Substitutions in an antibody Fv against SdhE

The target was the bacterial FAD assembly factor SdhE: MTGTTRSSAGLDARRRRILYRSWHRGTREMDLLMGRFADKLIADMSDEDVADFEQLIEVEDPDLFGWLASGIPAPEYDTPIFHRFRQFQMSGEGVPDL

The starting antibody Fv was: VH: EVQLQQFGAELVKPGASVKISCKASGYTFTLYIIDWVKQSHGKSLEWIGDINTIEGDTVYNQKFKGKATLTVDKSSSTAYMELRSLTSEDTAIYYCARLFLMAMDHWGQGTSVTVSS VL: DIVMTQSPSSLSVSAGEKVTMSCKSSQSLQYSKYKYFTLAWYQQKPGQPPKLLISGSDIRESGVPDRFTGSGSGTDFTLTISSVQAEDLAVYYCQNGDEGSTTFGAGTKLELK

Structure prediction before any mutation:
């Protein structure tokens, strides 16, 4: 299990898959960016946020990098969870600081 | 404020090794990859390699495999680079930098390594 | 490996003039279908470390003056300084920041008359 600092115990099957996928991206930088975010928030996301995040983790890393840099995702990914993800990365916040 | 602190100068003899430190502050060290860059006097920048600060896995420019070894100490938020078997070709300034969104957004002030004959 | 070629190697201009410098890559730097490019520009003033100016070919880093503009696509990229100031004396480097394969150009030295 690459990099994660949280147990998957107590997560439903959907959230366990999302956590796994967040840490297994294919680029080392995005593993850190998305994996650390998922470690912090996956258990506490609402069902609506989980659905939006599940869609977001299926996006290819190159597109995610571009959207994080610009702040302008494709319209179907312009969700509260995307902007929360970007804010988390841009602020330099640690996992426990949220 | 994000800072990468390096110490200014090392004077070393040919054949020796040197270990350069890069202490991070003002951000969460384990969220970012650390890159290392060489700059010889009057010359361009050369990427040496990088290190994942959680797992310690490294990627090296092939030119620097066997020359440079990158490590981290998470408890002190410090990255290290060891250069071995020093020659005059290794005389340069060595920078650490933080990787963010595929660019080096913060740099240390550099450590000047001089290999005396 | 991607070769980054910068031109010219040096420029000498007067304050207030417009400056354009080129960076060409041996392969396309298009990283995403939304036209994100892995091209960055750095400014290095004498005695200082490099400072990130532009990422993603055209995204100014926080605190970088509006006179600095990055543009280009594919293999051809440009840094423009619309009205050169005295403090812009530096060497400017372009960089391909592709994952695990990072290369820099040789630099363009900007001198003021």
């Amino acid at each position: 299990m690459t990099g994660t600092t949280r147990s998957s115990a107590g997560l439903d099957a959907r959230r366990r898959r999302i956590l796994y996928r967040s840490w297994h991206r294919g680029t080392r930088e995005m593993d850190l960016l998305m994996g650390r975010f998922a470690d912090k928030l996956i258990a506490d996301m609402s069902d609506e946020d989980v659905a939006d995040f599940e869609q977001l983790i299926e996006v290819e890393d190159p597109d995610l990098f571009g959207w994080l840099a610009s702040g302008i995702p494709a319209p179907e990914y312009d969700t509260p969870i995307f902007h929360r993800f970007r804010q988390f990365q841009m602020s330099g916040e640690g996992v426990p600081d949220l | 404020e994000v800072q990468l602190q390096q110490f200014g100068a090392e004077l070393v003899k040919p054949g020796a090794s040197v270990k350069i430190s890069c202490k991070a502050s003002g951000y969460t060290f384990t969220l970012y990859i650390i890159d290392w860059v060489k700059q010889s006097h009057g010359k361009s920048l050369e990427w040496i390699g990088d290190i994942n600060t959680i797992e310690g896995d490294t990627v090296y420019n092939q030119k620097f495999k066997g020359k440079a070894t990158l490590t981290v100490d998470k408890s002190s938020s410090t990255a290290y680079m060891e250069l071995r078997s020093l020659t005059s070709e290794d005389t340069a300034i060595y920078y650490c930098a933080r990787l963010f969104l595929m660019a080096m957004d913060h740099w240390g002030q550099g450590t000047s390594v001089t290999v005396s004959s | 490996d991607i070769v980054m070629t910068q031109s010219p190697s040096s420029l000498s201009v007067s304050a207030g003039e417009k400056v354009t410098m080129s960076c060409k890559s041996s392969q396309s730097l298009q990283y995403s279908k939304y036209k994100y490019f892995t091209l960055a520009w750095y400014q290095q003033k004498p005695g200082q470390p490099p400072k990130l100016l532009i990422s993603g070919s055209d995204i100014r880093e926080s605190g970088v003056p509006d006179r600095f503009t990055g543009s280009g696509s594919g293999t051809d990229f440009t840094l423009t300084i619309s009205s050169v100031q005295a403090e812009d004396l530096a060497v400017y480097y372009c960089q391909n920041g592709d994952e695990g394969s990072t290369t820099f150009g040789a630099g363009t030295k900007l001198e003021l008359k």

The site was largely helical. The heavy chain surrounded SdhE's R28 and E29 and reached Q89 and M90, while the light chain covered much of P62 to A74. Antibody residues are labelled heavy or light and numbered sequentially along each chain; unlabelled residues belong to SdhE. Every structure and binding outcome here was predicted, with no affinity measurements behind it. Each design was made from the best so far, called the template.

1. The first design carried heavy D50P + F100V + L101I. Heavy D50 had formed a salt bridge with R28, heavy F100 had touched Q89 and M90, and heavy L101 had met F65, L68 and A69, its backbone bonding to E29. Predicted affinity decreased sharply. The antibody shifted, heavy P50 met S91, and the heavy I101 backbone bonded to A69 instead. Losing the salt bridge may have removed an anchor.

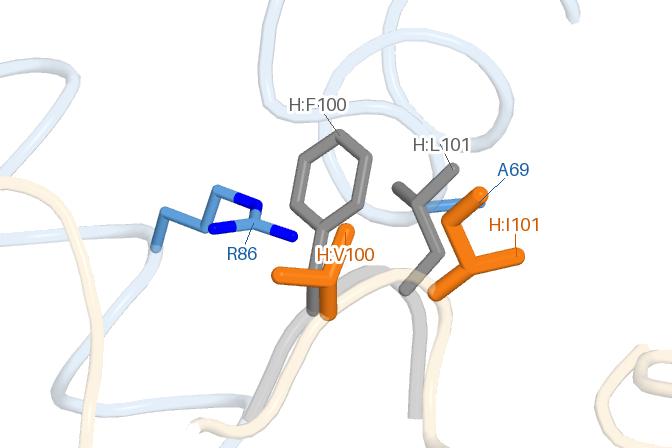
Heavy L101I + F100V near A69 and R86, with the old binder laid onto the new pose, old side chains gray, new ones orange and target residues blue. Dashes in these pictures mark polar contacts in a single prediction; the discussion ignores those that don't recur across predictions.

2. Next came heavy I54M + heavy F100H + light E99K. The old residues had touched W23 and L32, Q89 and M90, and T27 and R28, respectively. This was a far poorer predicted binder, with no reliable placement on SdhE. Putting lysine near the positive R28 was one plausible cause.

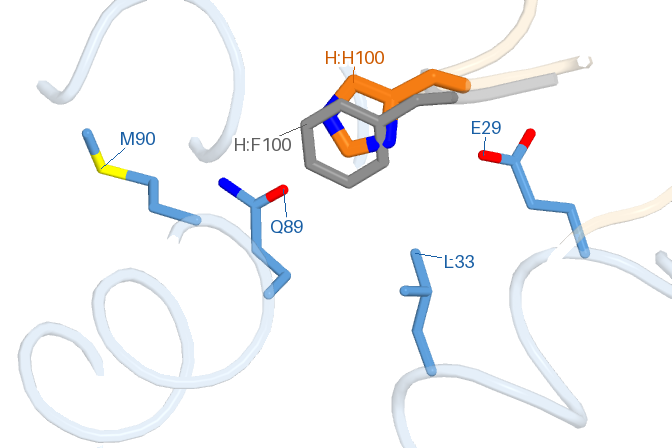
Heavy F100H with E29, L33, Q89 and M90.

3. In heavy I33L + heavy I51V + light Y31N, the first isoleucine had contacted R28, E29 and L32, the second had grazed R28, and the tyrosine had covered P62 and F65. Predicted affinity decreased. Despite gains elsewhere, heavy L33 lost R28 and light N31 lost F65, suggesting that one or both contacts mattered.

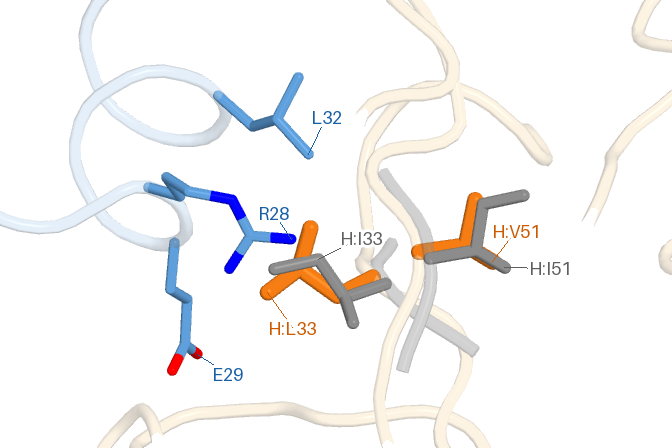
Heavy I33L + I51V beside R28, E29 and L32.

4. Heavy F100N + heavy L101R + light Y36S replaced residues that had lain against Q89, M90 and the patch from F65 to A69. The set was predicted to be very harmful, and no dependable complex emerged. Polar and charged groups probably suited this mostly nonpolar surface badly.

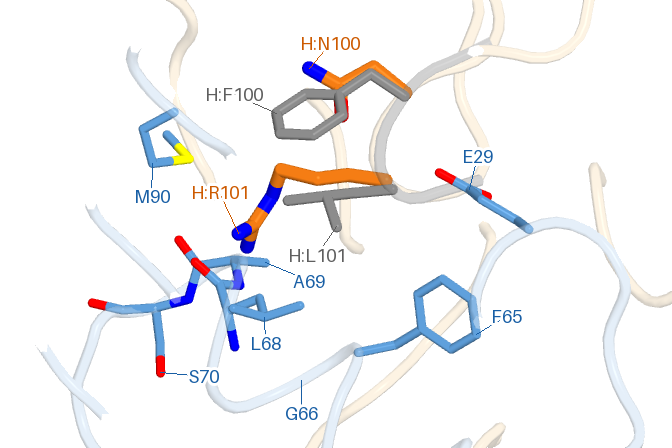
Heavy L101R + F100N laid onto the earlier pose, near E29, F65, A69 and M90.

5. Then came heavy L101V + heavy M102L + light Y36F. Both heavy residues had touched F65 and bonded to E29 through their backbones, while the tyrosine had rested on G66 and A69. Predicted affinity increased, and this design became the template. The backbone bonds survived, light F36 added F65, and heavy T28 and heavy D57 gained hydrogen bonds to G92 and R28, respectively. Hydrophobic fit probably improved, though no single substitution could be credited.

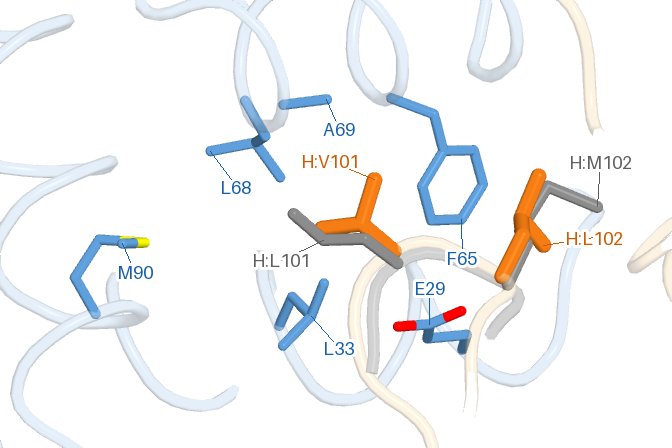
Heavy L101V + M102L with E29, F65, L68 and A69.

6. Heavy V101Y + light S32D changed a valine lying against F65, L68 and A69 and a serine beside P62 and D63. Predicted affinity decreased greatly, and the binding mode became uncertain. Tyrosine may have been too bulky, or the aspartate may have repelled D63.

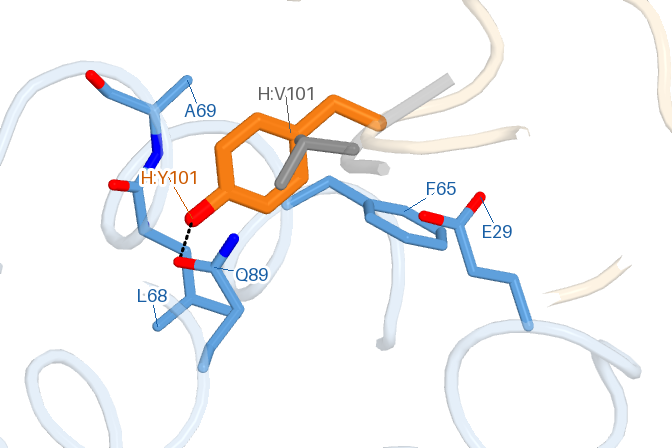
Heavy V101Y among E29, F65, L68 and A69.

7. In heavy L31W + I54R + L102F, the first two residues had shared R36 and reached F88 and W23, respectively, while the third had met E29 and F65. The result was a much poorer predicted binder without a trustworthy pose. Crowding by the rings, or arginine repelling R36, could have been responsible.

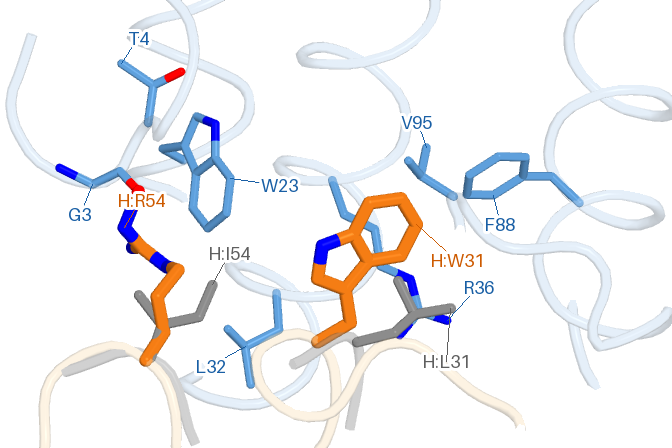
Heavy L31W + I54R near W23, L32, R36 and F88.

8. Heavy I54L altered a residue touching W23, L32 and R36. It was predicted to be harmless but no improvement, so the template stayed. Leucine kept W23 and L32 and traded R36 for T5, suggesting that either isomer could cover this hydrophobic spot.

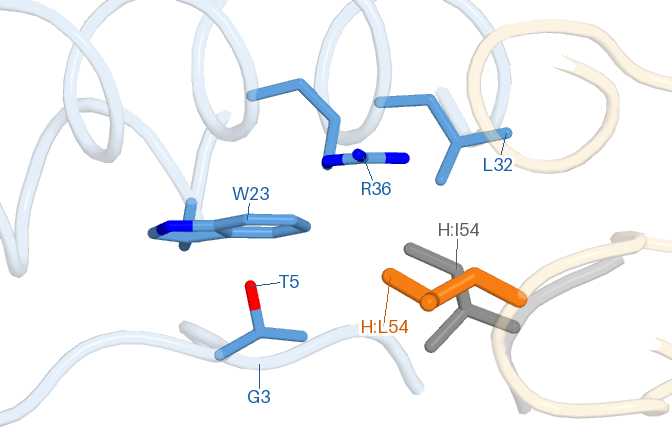
Heavy I54L with T5, W23, L32 and R36.

9. Heavy I33V + I54S + V101I changed contacts with R28 and E29, with W23, L32 and R36, and with the F65 patch, respectively. Predicted affinity decreased steeply. Heavy I101 kept the valine's contacts, but heavy V33 and heavy S54 scarcely reached the target. Those shortened side chains were the likelier cause.

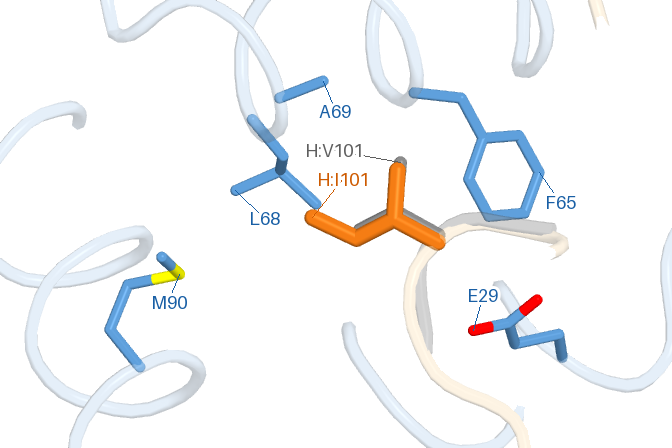
Heavy V101I beside E29, F65, L68 and A69.

10. Heavy Y32L + heavy L102V + light K33A replaced a tyrosine bonded to the Q89 backbone, a leucine against F65 and a lysine against D63. Together they were predicted to be very harmful. No convincing pose was found, so lost reach from the smaller side chains remained only a guess.

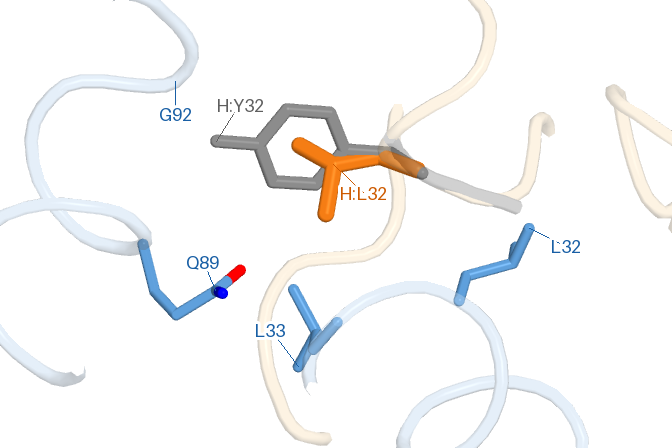
Heavy Y32L near L33, Q89 and G92.

11. In heavy Y32W + light K33H, the tyrosine had engaged Q89 and G92, and the lysine D63. This was a poorer predicted binder. Light H33 hydrogen-bonded to D63, but heavy W32 now lay against R36, and bonds from heavy T28 to G92 and heavy T30 to R36 disappeared. The larger ring probably disturbed its loop.

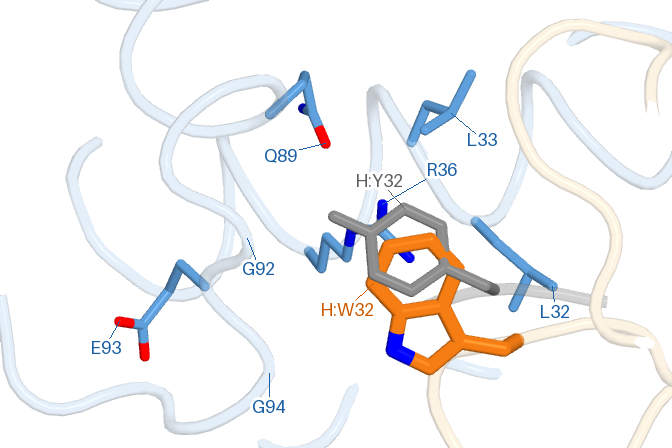
Heavy Y32W with R36, Q89 and G92.

12. Heavy L31I + L102P replaced one leucine touching R36, F88 and G92 and another touching F65 and bonding to E29. Predicted affinity decreased sharply, leaving no credible complex. Proline lacks a backbone NH, so it probably broke the bond to E29.

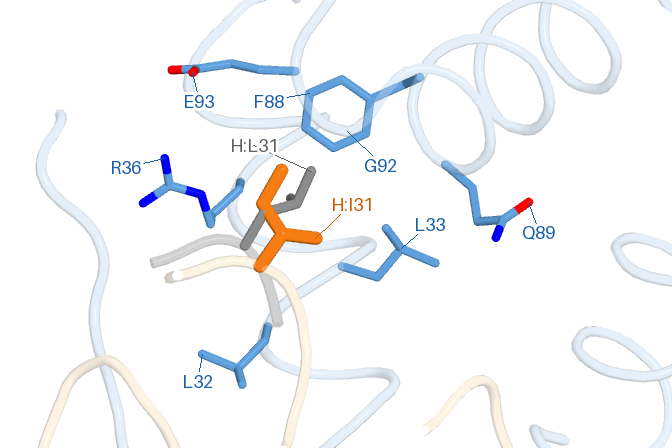
Heavy L31I near R36, F88 and G92.

13. Next was heavy Y32R + heavy N52L + light F36Y. The old residues had met Q89 and G92, L32, and the F65 patch, respectively. Predicted affinity was essentially unchanged, and the template was retained. Arginine preserved the Q89 backbone bond and leucine the L32 contact. Light Y36 lost F65 and the heavy chain lost G92 contacts, perhaps offset by a bond from light S32 to D63.

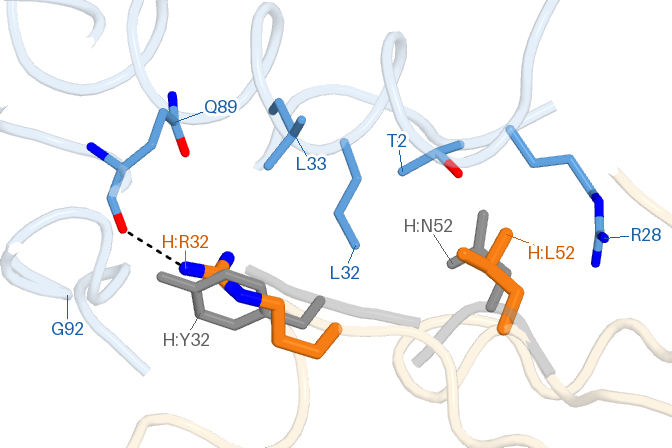
Heavy Y32R + N52L with L32, Q89 and G92.

14. Heavy L31A + heavy F100W + light S32K changed a leucine at R36, F88 and G92, a phenylalanine at L33, Q89 and M90, and a serine at P62 and D63. The design was a far poorer predicted binder and could not be placed reliably. Tryptophan may have overfilled its space, but there were no contacts to check.

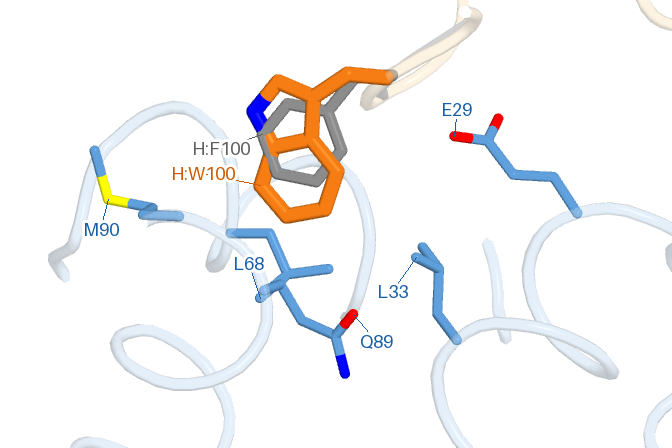
Heavy F100W beside L33, Q89 and M90.

15. Heavy L31G + F100Y replaced that same leucine by R36 and phenylalanine by Q89 and M90. The pair was predicted to be helpful and entered the template. Glycine only brushed the target, heavy Y100 kept L33 and Q89, and heavy Y32 gained L33. Several other contacts vanished, so the contacts did not readily explain the improvement.

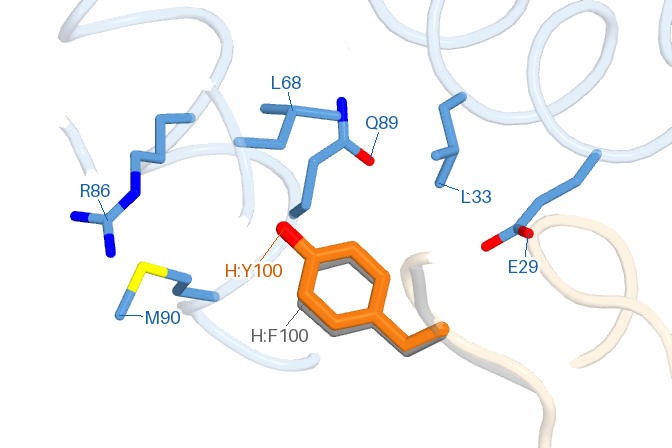
Heavy F100Y with L33, Q89 and M90.

16. Heavy I33N exchanged the isoleucine lying against R28 and E29. Predicted affinity decreased greatly, and no well-defined pose remained. As asparagine is similar in size but polar, this position probably needed nonpolar packing along the carbon stems of those charged residues.

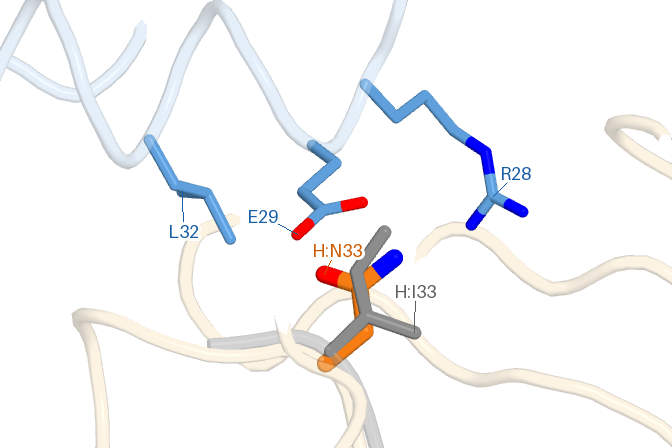
Heavy I33N laid onto the earlier pose, near R28, E29 and L32.

17. Light Y34S + F36A replaced rings that had covered D63, W67 and A74, and F65, G66 and A69. The pair was predicted to be very harmful. Light S34 made a backbone bond to D63, while light A36 merely skimmed P62 and G66. The small side chains apparently could not replace broad aromatic packing.

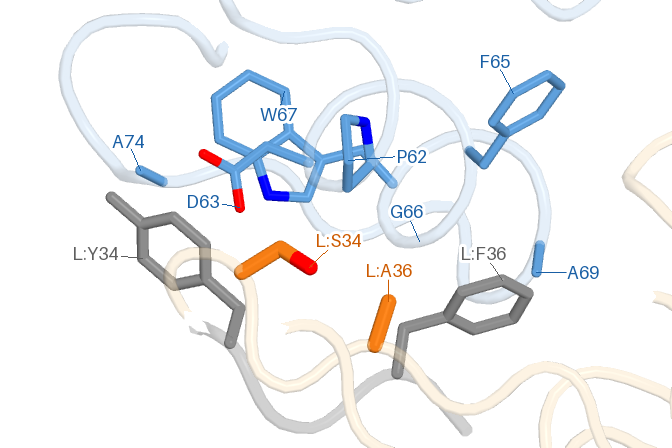
Light Y34S + F36A with D63, F65, G66, W67 and A69.

18. Heavy Y100L changed the tyrosine resting on L33 and Q89. This was a better predicted binder and became the template. Leucine settled against M90, while heavy T28 and heavy Y32 gained hydrogen bonds to the G92 backbone. A smaller hydrophobic residue may have let the neighbouring loop sit closer.

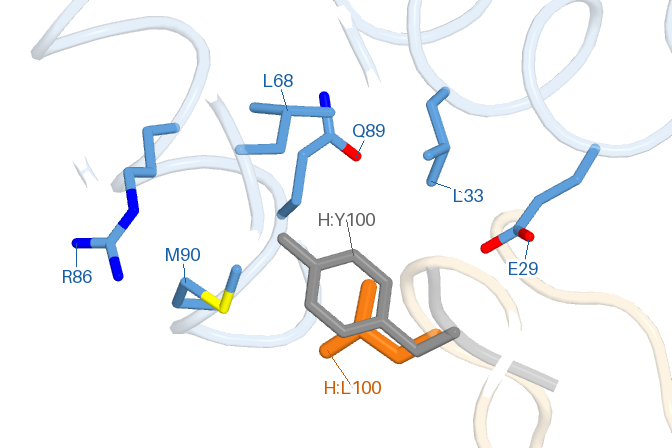
Heavy Y100L near L33, Q89 and M90.

Design 18 was the best overall, and a far better predicted binder than the start. It carried heavy L31G + F100L + L101V + M102L, together with light Y36F.

Its sequence was: VH: EVQLQQFGAELVKPGASVKISCKASGYTFTGYIIDWVKQSHGKSLEWIGDINTIEGDTVYNQKFKGKATLTVDKSSSTAYMELRSLTSEDTAIYYCARLLVLAMDHWGQGTSVTVSS VL: DIVMTQSPSSLSVSAGEKVTMSCKSSQSLQYSKYKFFTLAWYQQKPGQPPKLLISGSDIRESGVPDRFTGSGSGTDFTLTISSVQAEDLAVYYCQNGDEGSTTFGAGTKLELK

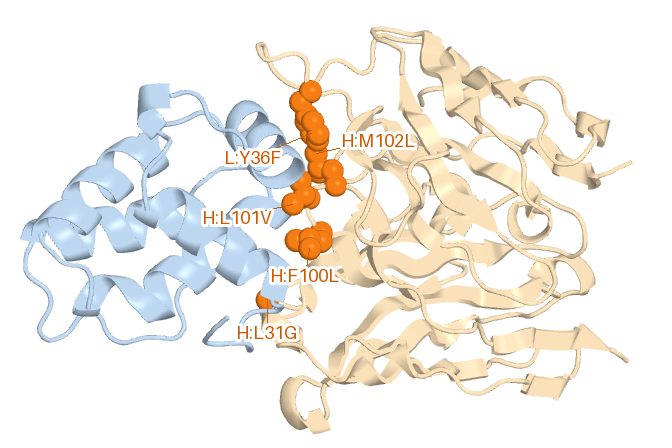
The final complex, with SdhE pale blue, the antibody pale orange and side chains differing from the start as orange spheres.

Around R28 and E29, the predictions favored both charge pairing and nonpolar packing. Heavy D50 and heavy D57 formed salt bridges with R28, and the backbone at heavy 101 and 102 held E29. Heavy I33 lay against both target residues, and making it polar was enough for a large predicted loss. Nearby, heavy 54 covered W23 and L32 with either isoleucine or leucine.

Toward M90 and the F65 patch, they favored modest aliphatic side chains: leucine, valine and leucine at heavy 100 to 102, although only the first was tested alone. Aromatic rings at light 31, 34 and 36 covered the surface from P62 to A74, while heavy T28 and heavy Y32 supplied hydrogen bonds to the target backbone around Q89 and G92.

The predictions argued against shrinking the light-chain rings or heavy 33 and 54, against bulky or charged residues at heavy 101, against proline at heavy 50 or 102, and against like charges beside R28, R36 or D63. These warnings came from combined substitutions, so each remained an inference.